Engineer: A tryptophan on a strand stands out at this site on TrmO, the tRNA (N6-threonylcarbamoyladenosine(37)-N6)-methyltransferase from Eubacteriales.

The target sequence is: MEELRLHPVGHIRREGERVFVEILPAYRPALKGIEEYEYLHLLWWFDQSQDPHSRERLLVKTPHANAPERLGVFATRTPHRPNPIALDVVKVYWVNHGQGLLRIDQSDAWDGTPVLDIKPYVPGCDRVEGAGTPAWHQGWAQSRAEKTK

The starting 93-residue minibinder is: MKLDEYADKLLELFYKEYDDPDEALMQFNNIVDDLKEKYDDAELASFFESVRNSFKRLVKFRLEKGNNVELTKLAEEVIKQFDKVIEEFKKEQ

A model of the two together, with the target as the first chain:
């Protein structure tokens, strides 16, 4: 199987509690029309977990009392996985096309974290009402919490 | 303060609850005055158009989730204030 190449299109920028996606100049035209969407999928790279030891991980210990002791990494969102890609759903407050800035509500990513791709959140494609989850998820939130900003 | 910080401040003015609606307008006008000391009228006209469009976008999404007469009235008043300021900056060009 051929090696796949990825390259960042931008990075996370943090200024205090304010969080942005900053898009590299070459890719800023790809932002055309993005402001018509309230939410986006943000794919970013766990650059703190890209060492070979982390990327060879296939099983992880779970921190939850009611969960199995170990799970396959694909059954989790652990950073320690063959391809340390993160997936966020983010709300966009505003877009500055000239500077390539998207002001977003929140992200777990650190300042400077590489962003790989952005896709619109489209309810007809992305929302699965009543989706089943493991029993040990009982009590977990059923929708993303909205930040007031 | 940078323009993107002013944009956040302007948008936040109209998401927060105020005991007195005139307080939000006073803070809006203070921001306008501060910006006039730092930027020319052409830059400010473009900036306020961008922020007004962002505000309209956010209001549109909120109204799609449920009709709110008070939000609609507030949005109309805020948009009028943006339009007034934009026109003032455009006249100086």
């Amino acid at each position: 199987m051929e090696e796949l190449r990825l390259h960042p299109v931008g990075h996370i920028r943090r200024e205090g509690e304010r969080v942005f996606v900053e898009i590299l100049p070459a890719y800023r035209p790809a932002l055309k029309g993005i402001e018509e969407y309230e939410y986006l999928h943000l794919l970013w790279w766990f650059d703190q977990s890209q060492d070979p030891h982390s990327r060879e991980r296939l099983l992880v210990k779970t921190p939850h009392a009611n969960a199995p002791e170990r799970l396959g990494v694909f059954a989790t969102r652990t950073p320690h996985r063959p391809n340390p890609i993160a997936l966020d759903v983010v709300k966009v407050y505003w877009v500055n096309h000239g500077q390539g800035l998207l002001r977003i509500d929140q992200s777990d990513a650190w300042d400077g974290t590489p962003v790989l791709d952005i896709k619109p959140y489209v309810p007809g494609c992305d929302r699965v009402e009543g989706a089943g989850t493991p029993a040990w998820h009982q009590g977990w939130a059923q929708s993303r919490a909205e930040k007031t900003k | 303060m940078k323009l993107d910080e002013y944009a956040d401040k302007l948008l936040e003015l109209f998401y927060k609850e105020y005991d007195d609606p005139d307080e939000a307008l006073m803070q809006f006008n203070n921001i306008v005055d501060d910006l006039k000391e730092k930027y020319d009228d052409a830059e400010l006209a473009s900036f306020f158009e961008s922020v007004r469009n962002s505000f309209k976008r956010l209001v549109k999404f909120r109204l799609e989730k449920g009709n709110n007469v008070e939000l609609t009235k507030l949005a109309e008043e805020v948009i009028k204030q943006f339009d007034k300021v934009i026109e003032e900056f455009k006249k100086e060009q």

How do they meet?

Analyst: Every structure and outcome here is computed, not measured. The binder's helix 1 lies against that tryptophan, target W94, and target R18 and R103. Helix 3 reaches target E35 through E38. Each step starts from the baseline, the best design so far.

Engineer: How would you tag A7→L with D8→W: better, worse or tie?

Analyst: Predicted far worse, with no reliable pose. In helix 1, A7 has no steady contact, but D8 forms salt bridges with target R18 and R103 and hydrogen-bonds to target W94. Losing that network is a plausible cause, though the swaps aren't separated.

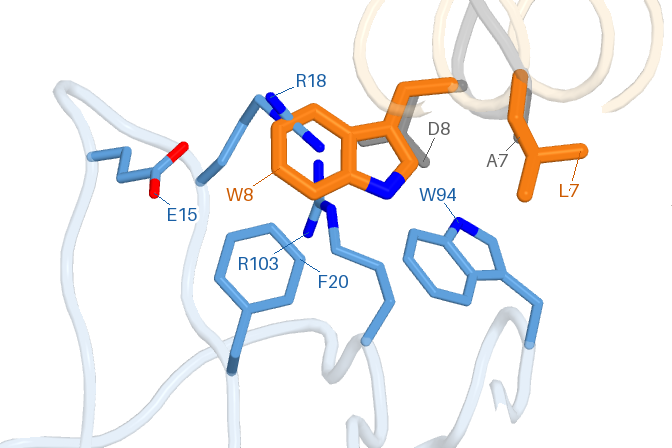
D8→W and A7→L, laid onto the earlier pose near target R18, W94 and R103, with old side chains gray, new ones orange and target residues blue. In every panel, a dashed line is a polar contact in that particular model; the description keeps to bonds found in a majority of the models.

Engineer: Hypothetically, would L11→I with S50→D make binding worse or better?

Analyst: Better, by prediction, so both enter the baseline. I11 rests on target W94 as leucine does. In helix 3, D50 meets target N96 and H97 and hydrogen-bonds to the latter's backbone, where serine has no steady contact. Binder A7 and S54 also gain contact with target W94, although binder R57 loses backbone hydrogen bonds.

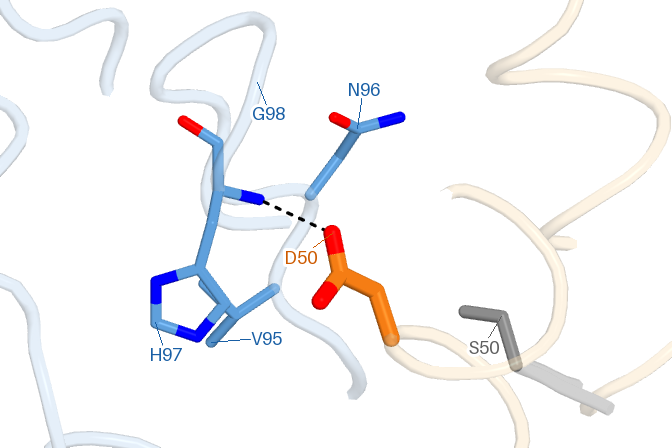
S50→D beside target N96 and H97.

Engineer: Imagine the baseline with only Y15→F and R57→K. How would affinity compare?

Analyst: Modelled affinity is roughly unchanged, so neither is kept. F15 preserves helix 1's ring contact with target Y93, suggesting the hydroxyl matters little. In helix 3, K57 trades a salt bridge with target E36 for hydrogen bonds to the target backbone at Y37 and V92.

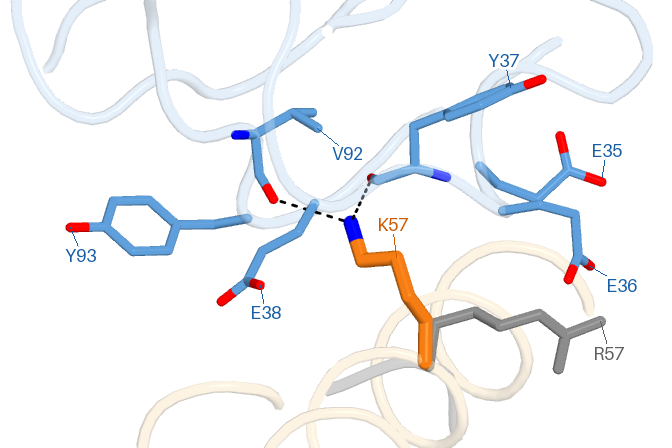
R57→K near target E36, Y37 and V92.

Engineer: Is E5→T with K65→H worth synthesizing for tighter binding?

Analyst: No, it is predicted to bind worse. T5 hydrogen-bonds to target R18, which glutamate only grazes, but H65 replaces a salt bridge to target E38 with a hydrogen bond. Mostly neutral histidine may suit that acid less well.

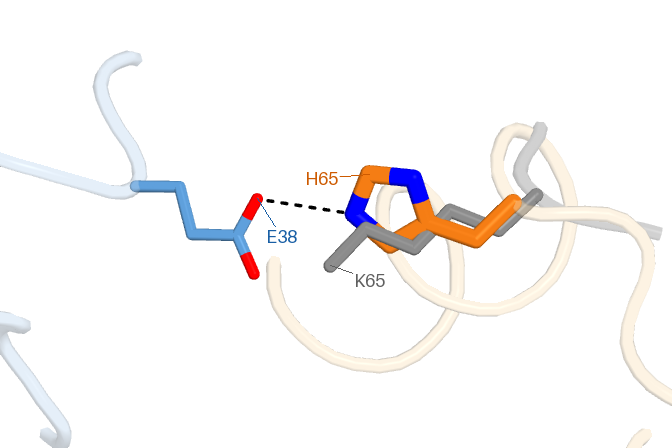
K65→H beside target E38.

Engineer: True or false: E5→P with I11→Q would outperform the baseline.

Analyst: False, it is predicted to fall far behind, without a dependable pose. Proline may distort helix 1, while glutamine puts a polar group where isoleucine covers target W94. Either could be responsible.

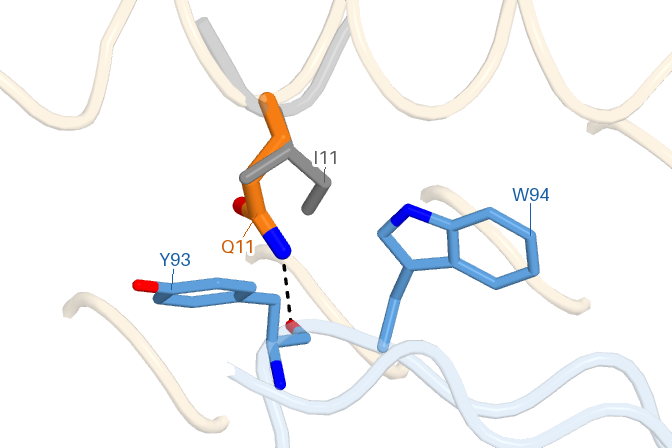
I11→Q near target Y93 and W94.

Engineer: Better, worse or tie for Y15→H with D50→E?

Analyst: Worse, as computed. H15 loses the contact with target Y93, while E50 keeps aspartate's contacts with target N96 and H97. That points toward the lost ring packing, without isolating it.

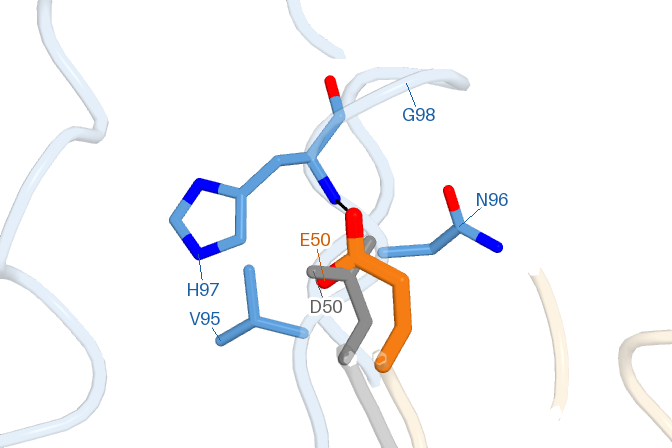
D50→E beside target N96 and H97.

Engineer: Would D4→E, A7→K and Y15→I together help or hurt?

Analyst: They are predicted to hurt. In helix 1, E4 reaches target L101 but loses the salt bridge and backbone hydrogen bond to target R18. K7 still touches target W94, I15 leaves target Y93, and binder D50 loses its contacts, so several explanations remain.

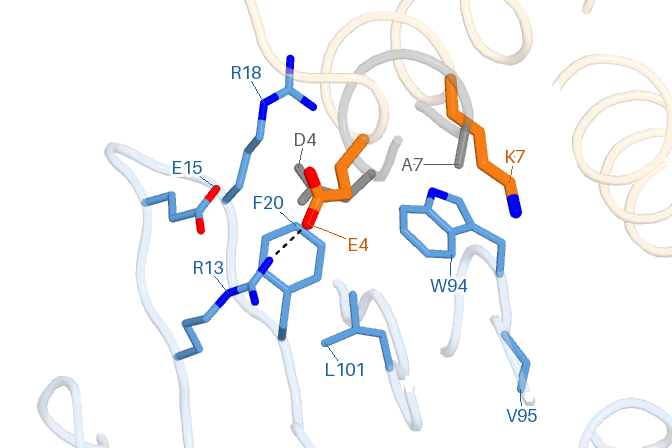
D4→E and A7→K near target R13, R18, F20 and W94.

Engineer: Picture D8→L, Y15→M and F61→D. What happens to affinity?

Analyst: Expected affinity is far lower, and no convincing pose emerges. Leucine cannot pair with target R18 and R103, and methionine removes the ring against target Y93. In helix 3, an acid replaces the ring lying on target Y37 and E38, possibly repelling the latter.

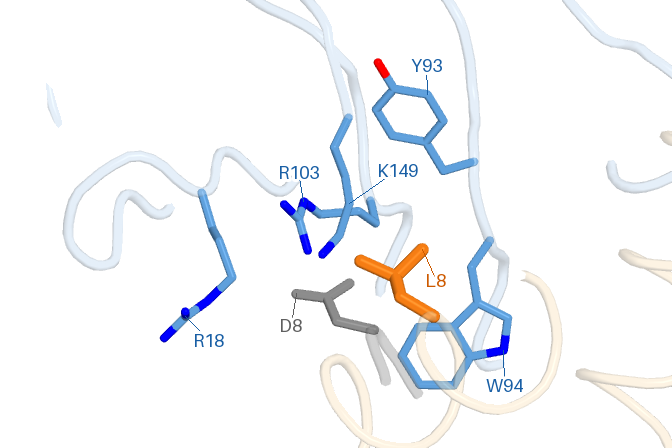
D8→L near target R18, W94 and R103.

Engineer: Would D8→G with D50→N be worth making?

Analyst: No, predicted binding is far worse, with the binder's placement uncertain. Glycine removes the acid facing target R18 and R103 and may loosen the helix. Asparagine removes the charge beside target H97, and its share is unknown.

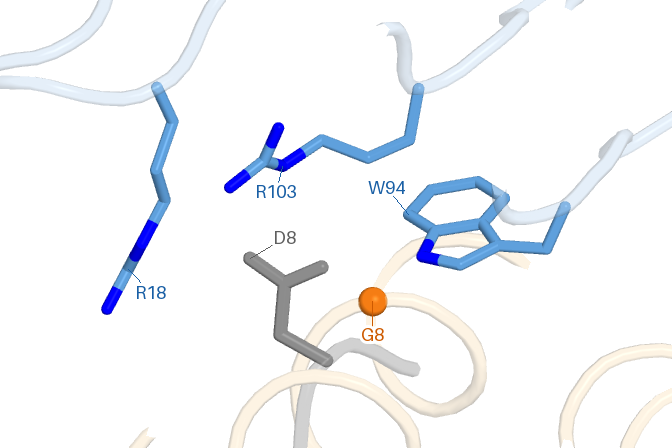
D8→G near target R18, W94 and R103.

Engineer: True or false: D50→E with K65→Y beats the baseline.

Analyst: False, it is modelled as far worse. E50 only brushes target V95 through G98, losing the backbone hydrogen bond, and Y65 gives up the salt bridge to target E38. Helix 3 appears to lose its hold at two separate points.

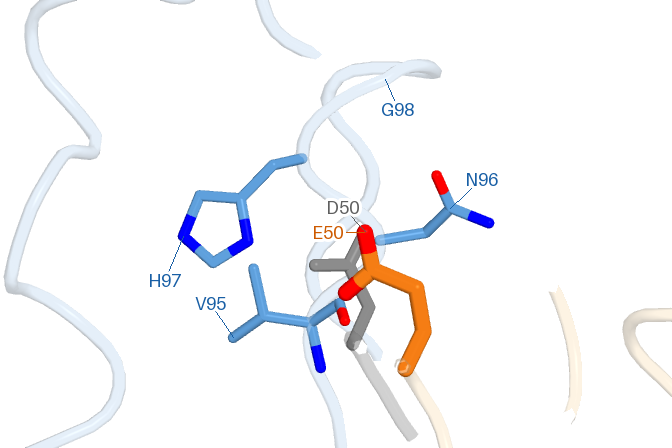
D50→E alongside target V95 through G98.

Engineer: Which tag fits E12→D with K60→R?

Analyst: Better, in the prediction, and both carry forward. Neither old side chain has a steady target contact. Now D12 in helix 1 pairs with target K149, while R60 in helix 3 forms a salt bridge and a backbone hydrogen bond with target E36. Both swaps preserve charge, so reach and shape probably make the difference.

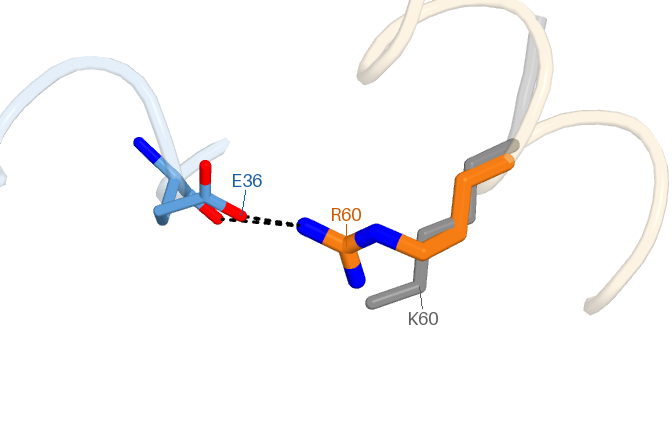
K60→R beside target E36.

Engineer: Would L3→F with D4→E weaken or strengthen binding?

Analyst: Predicted binding weakens. F3, like leucine, only skims target Q99. E4 again loses aspartate's bonds to target R18, suggesting that the shorter acid fits this spot better.

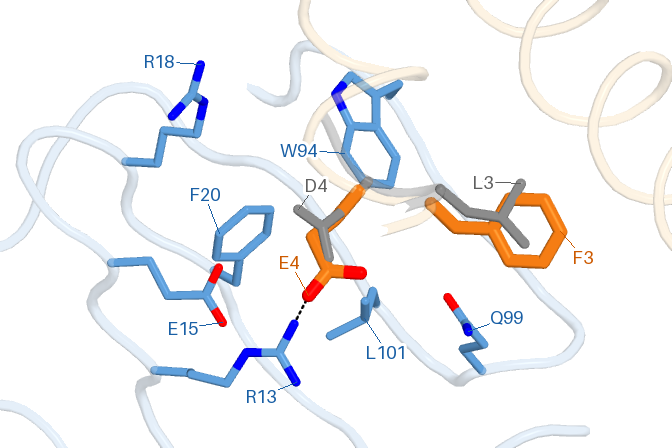
D4→E and L3→F near target R13, R18 and Q99.

Engineer: Suppose only E17→P and V51→M change. How does affinity compare?

Analyst: Computed affinity is higher, making this the baseline. In helix 3, M51 reaches target W94 and N96, where the shorter valine has no steady contact. That added packing is a plausible reason, though P17, in a loop and not contacting the target, could contribute indirectly.

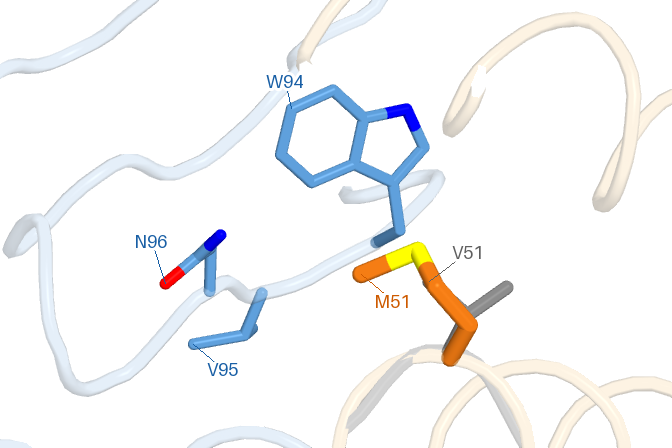
V51→M near target W94 and N96.

Engineer: Is D50→Y with S54→I a candidate for synthesis?

Analyst: No, it is expected to bind far worse. Y50 trades contacts with target N96 and H97 for a hydrogen bond to the backbone of target V95. I54 still touches target W94 but lacks the hydroxyl for serine's own bond to that backbone. The pose shifts, perhaps to fit the added bulk, and binder D4 loses target R13 and F20.

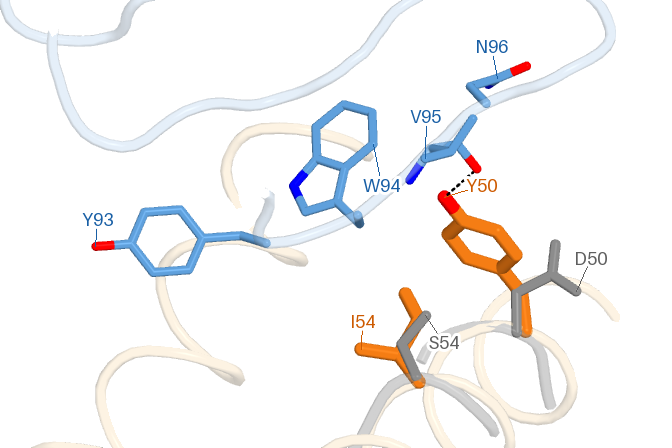
D50→Y and S54→I near target W94, V95 and N96, with the old binder laid onto the new pose.

Engineer: True or false: Y15→E with D50→E would come out ahead.

Analyst: False, the prediction puts it far behind. The binder's new E15 loses tyrosine's packing against target Y93 and K149. E50 keeps its contacts and adds hydrogen bonds, though binder M51 loses target N96. The missing ring is again a suspect.

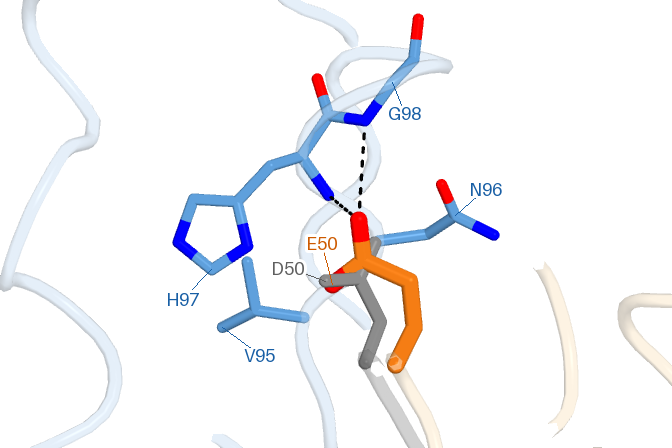
D50→E near target N96, H97 and G98.

Engineer: How would you label R57→A, T72→K and L74→Y together?

Analyst: Predicted better, and all three are kept. A57 gives up hydrogen bonds to the target backbone at E35 and V92, while binder R60 and F61 gain contacts with target E36. Positions 72 and 74, in helix 4, have no steady target contact before or after. The contacts don't clearly explain this gain.

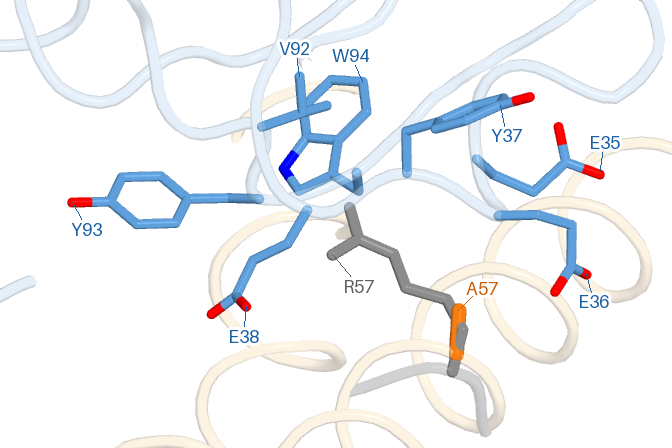
R57→A near target E35, E36 and V92.

Engineer: Hypothetically, do E5→Y, M51→K and K65→N improve binding or worsen it?

Analyst: They greatly worsen predicted binding, leaving no trustworthy pose. E5 has little contact to lose, but K51 brings a charge where methionine covers target W94, and N65 cannot form the salt bridge with target E38. Both may matter.

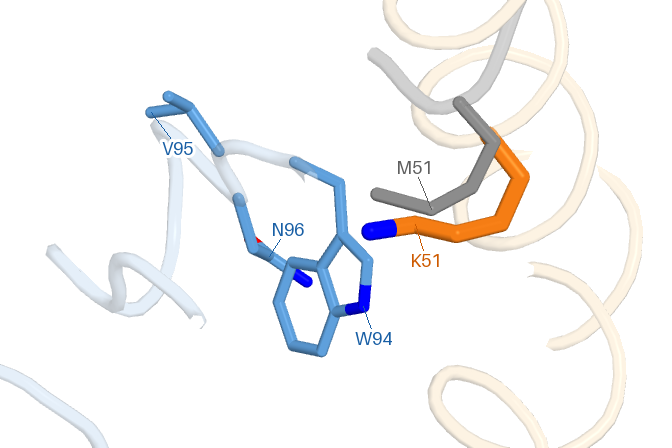
M51→K near target W94 and N96.

Engineer: Imagine D8→Q with L58→V. Where does affinity land?

Analyst: Far lower, as modelled. Q8 still touches target R18 and hydrogen-bonds to target R103, but the salt bridges to both and to target K149 disappear. Position 58 in helix 3 makes only glancing contact either way. As with the other swaps at position 8, the lost charge is a likely cause.

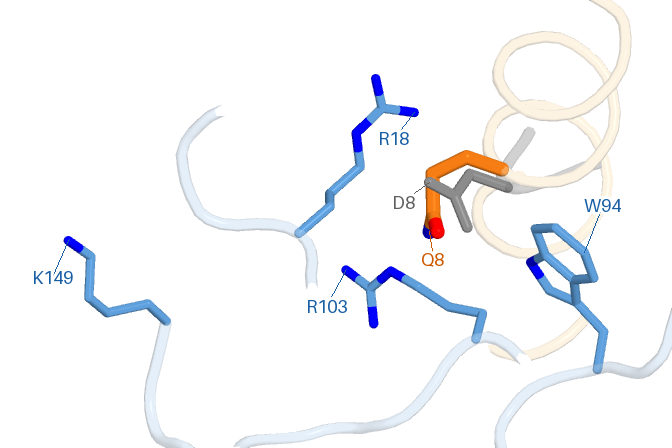
D8→Q among target R18, W94, R103 and K149.

Engineer: Which design is best overall?

Analyst: The one carrying L11→I, E12→D, E17→P, S50→D, V51→M, R57→A, K60→R, T72→K and L74→Y. It is predicted to be far better than the start, with a confidently modelled interface.

Its sequence is: MKLDEYADKLIDLFYKPYDDPDEALMQFNNIVDDLKEKYDDAELASFFEDMRNSFKALVRFRLEKGNNVELKKYAEEVIKQFDKVIEEFKKEQ

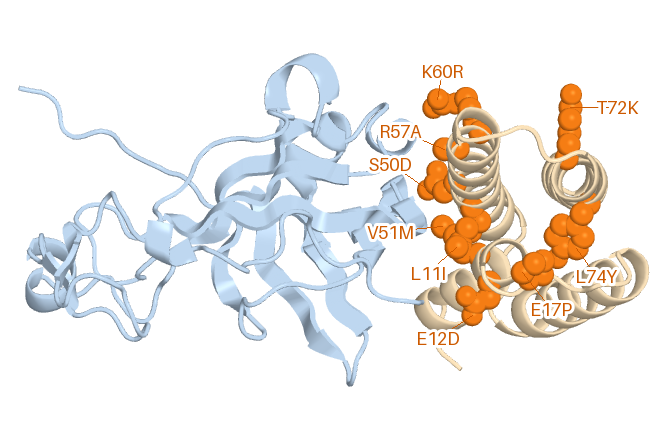
The final complex, with the target pale blue, the binder pale orange and side chains that differ from the start as orange spheres.

Engineer: What does this target want from a binder?

Analyst: The predictions favor surrounding target W94 with nonpolar A7, I11 and M51, plus a small hydrogen-bonding S54. Helix 1 suits short acids: D4 for target R13 and R18, D8 for target R18, R103 and K149, and D12 for target K149. Position 15 suits tyrosine or phenylalanine against target Y93. On helix 3, they favor D50 at the backbone of target H97, F61 against target E36 through E38, and positive R60 and K65 facing those two acids.

They disfavor neutralizing D8 or K65, lengthening D4 or D50, putting polar side chains at 11 or 51, and losing the six-membered ring at 15. Because every step combines swaps, each single-position preference remains an inference.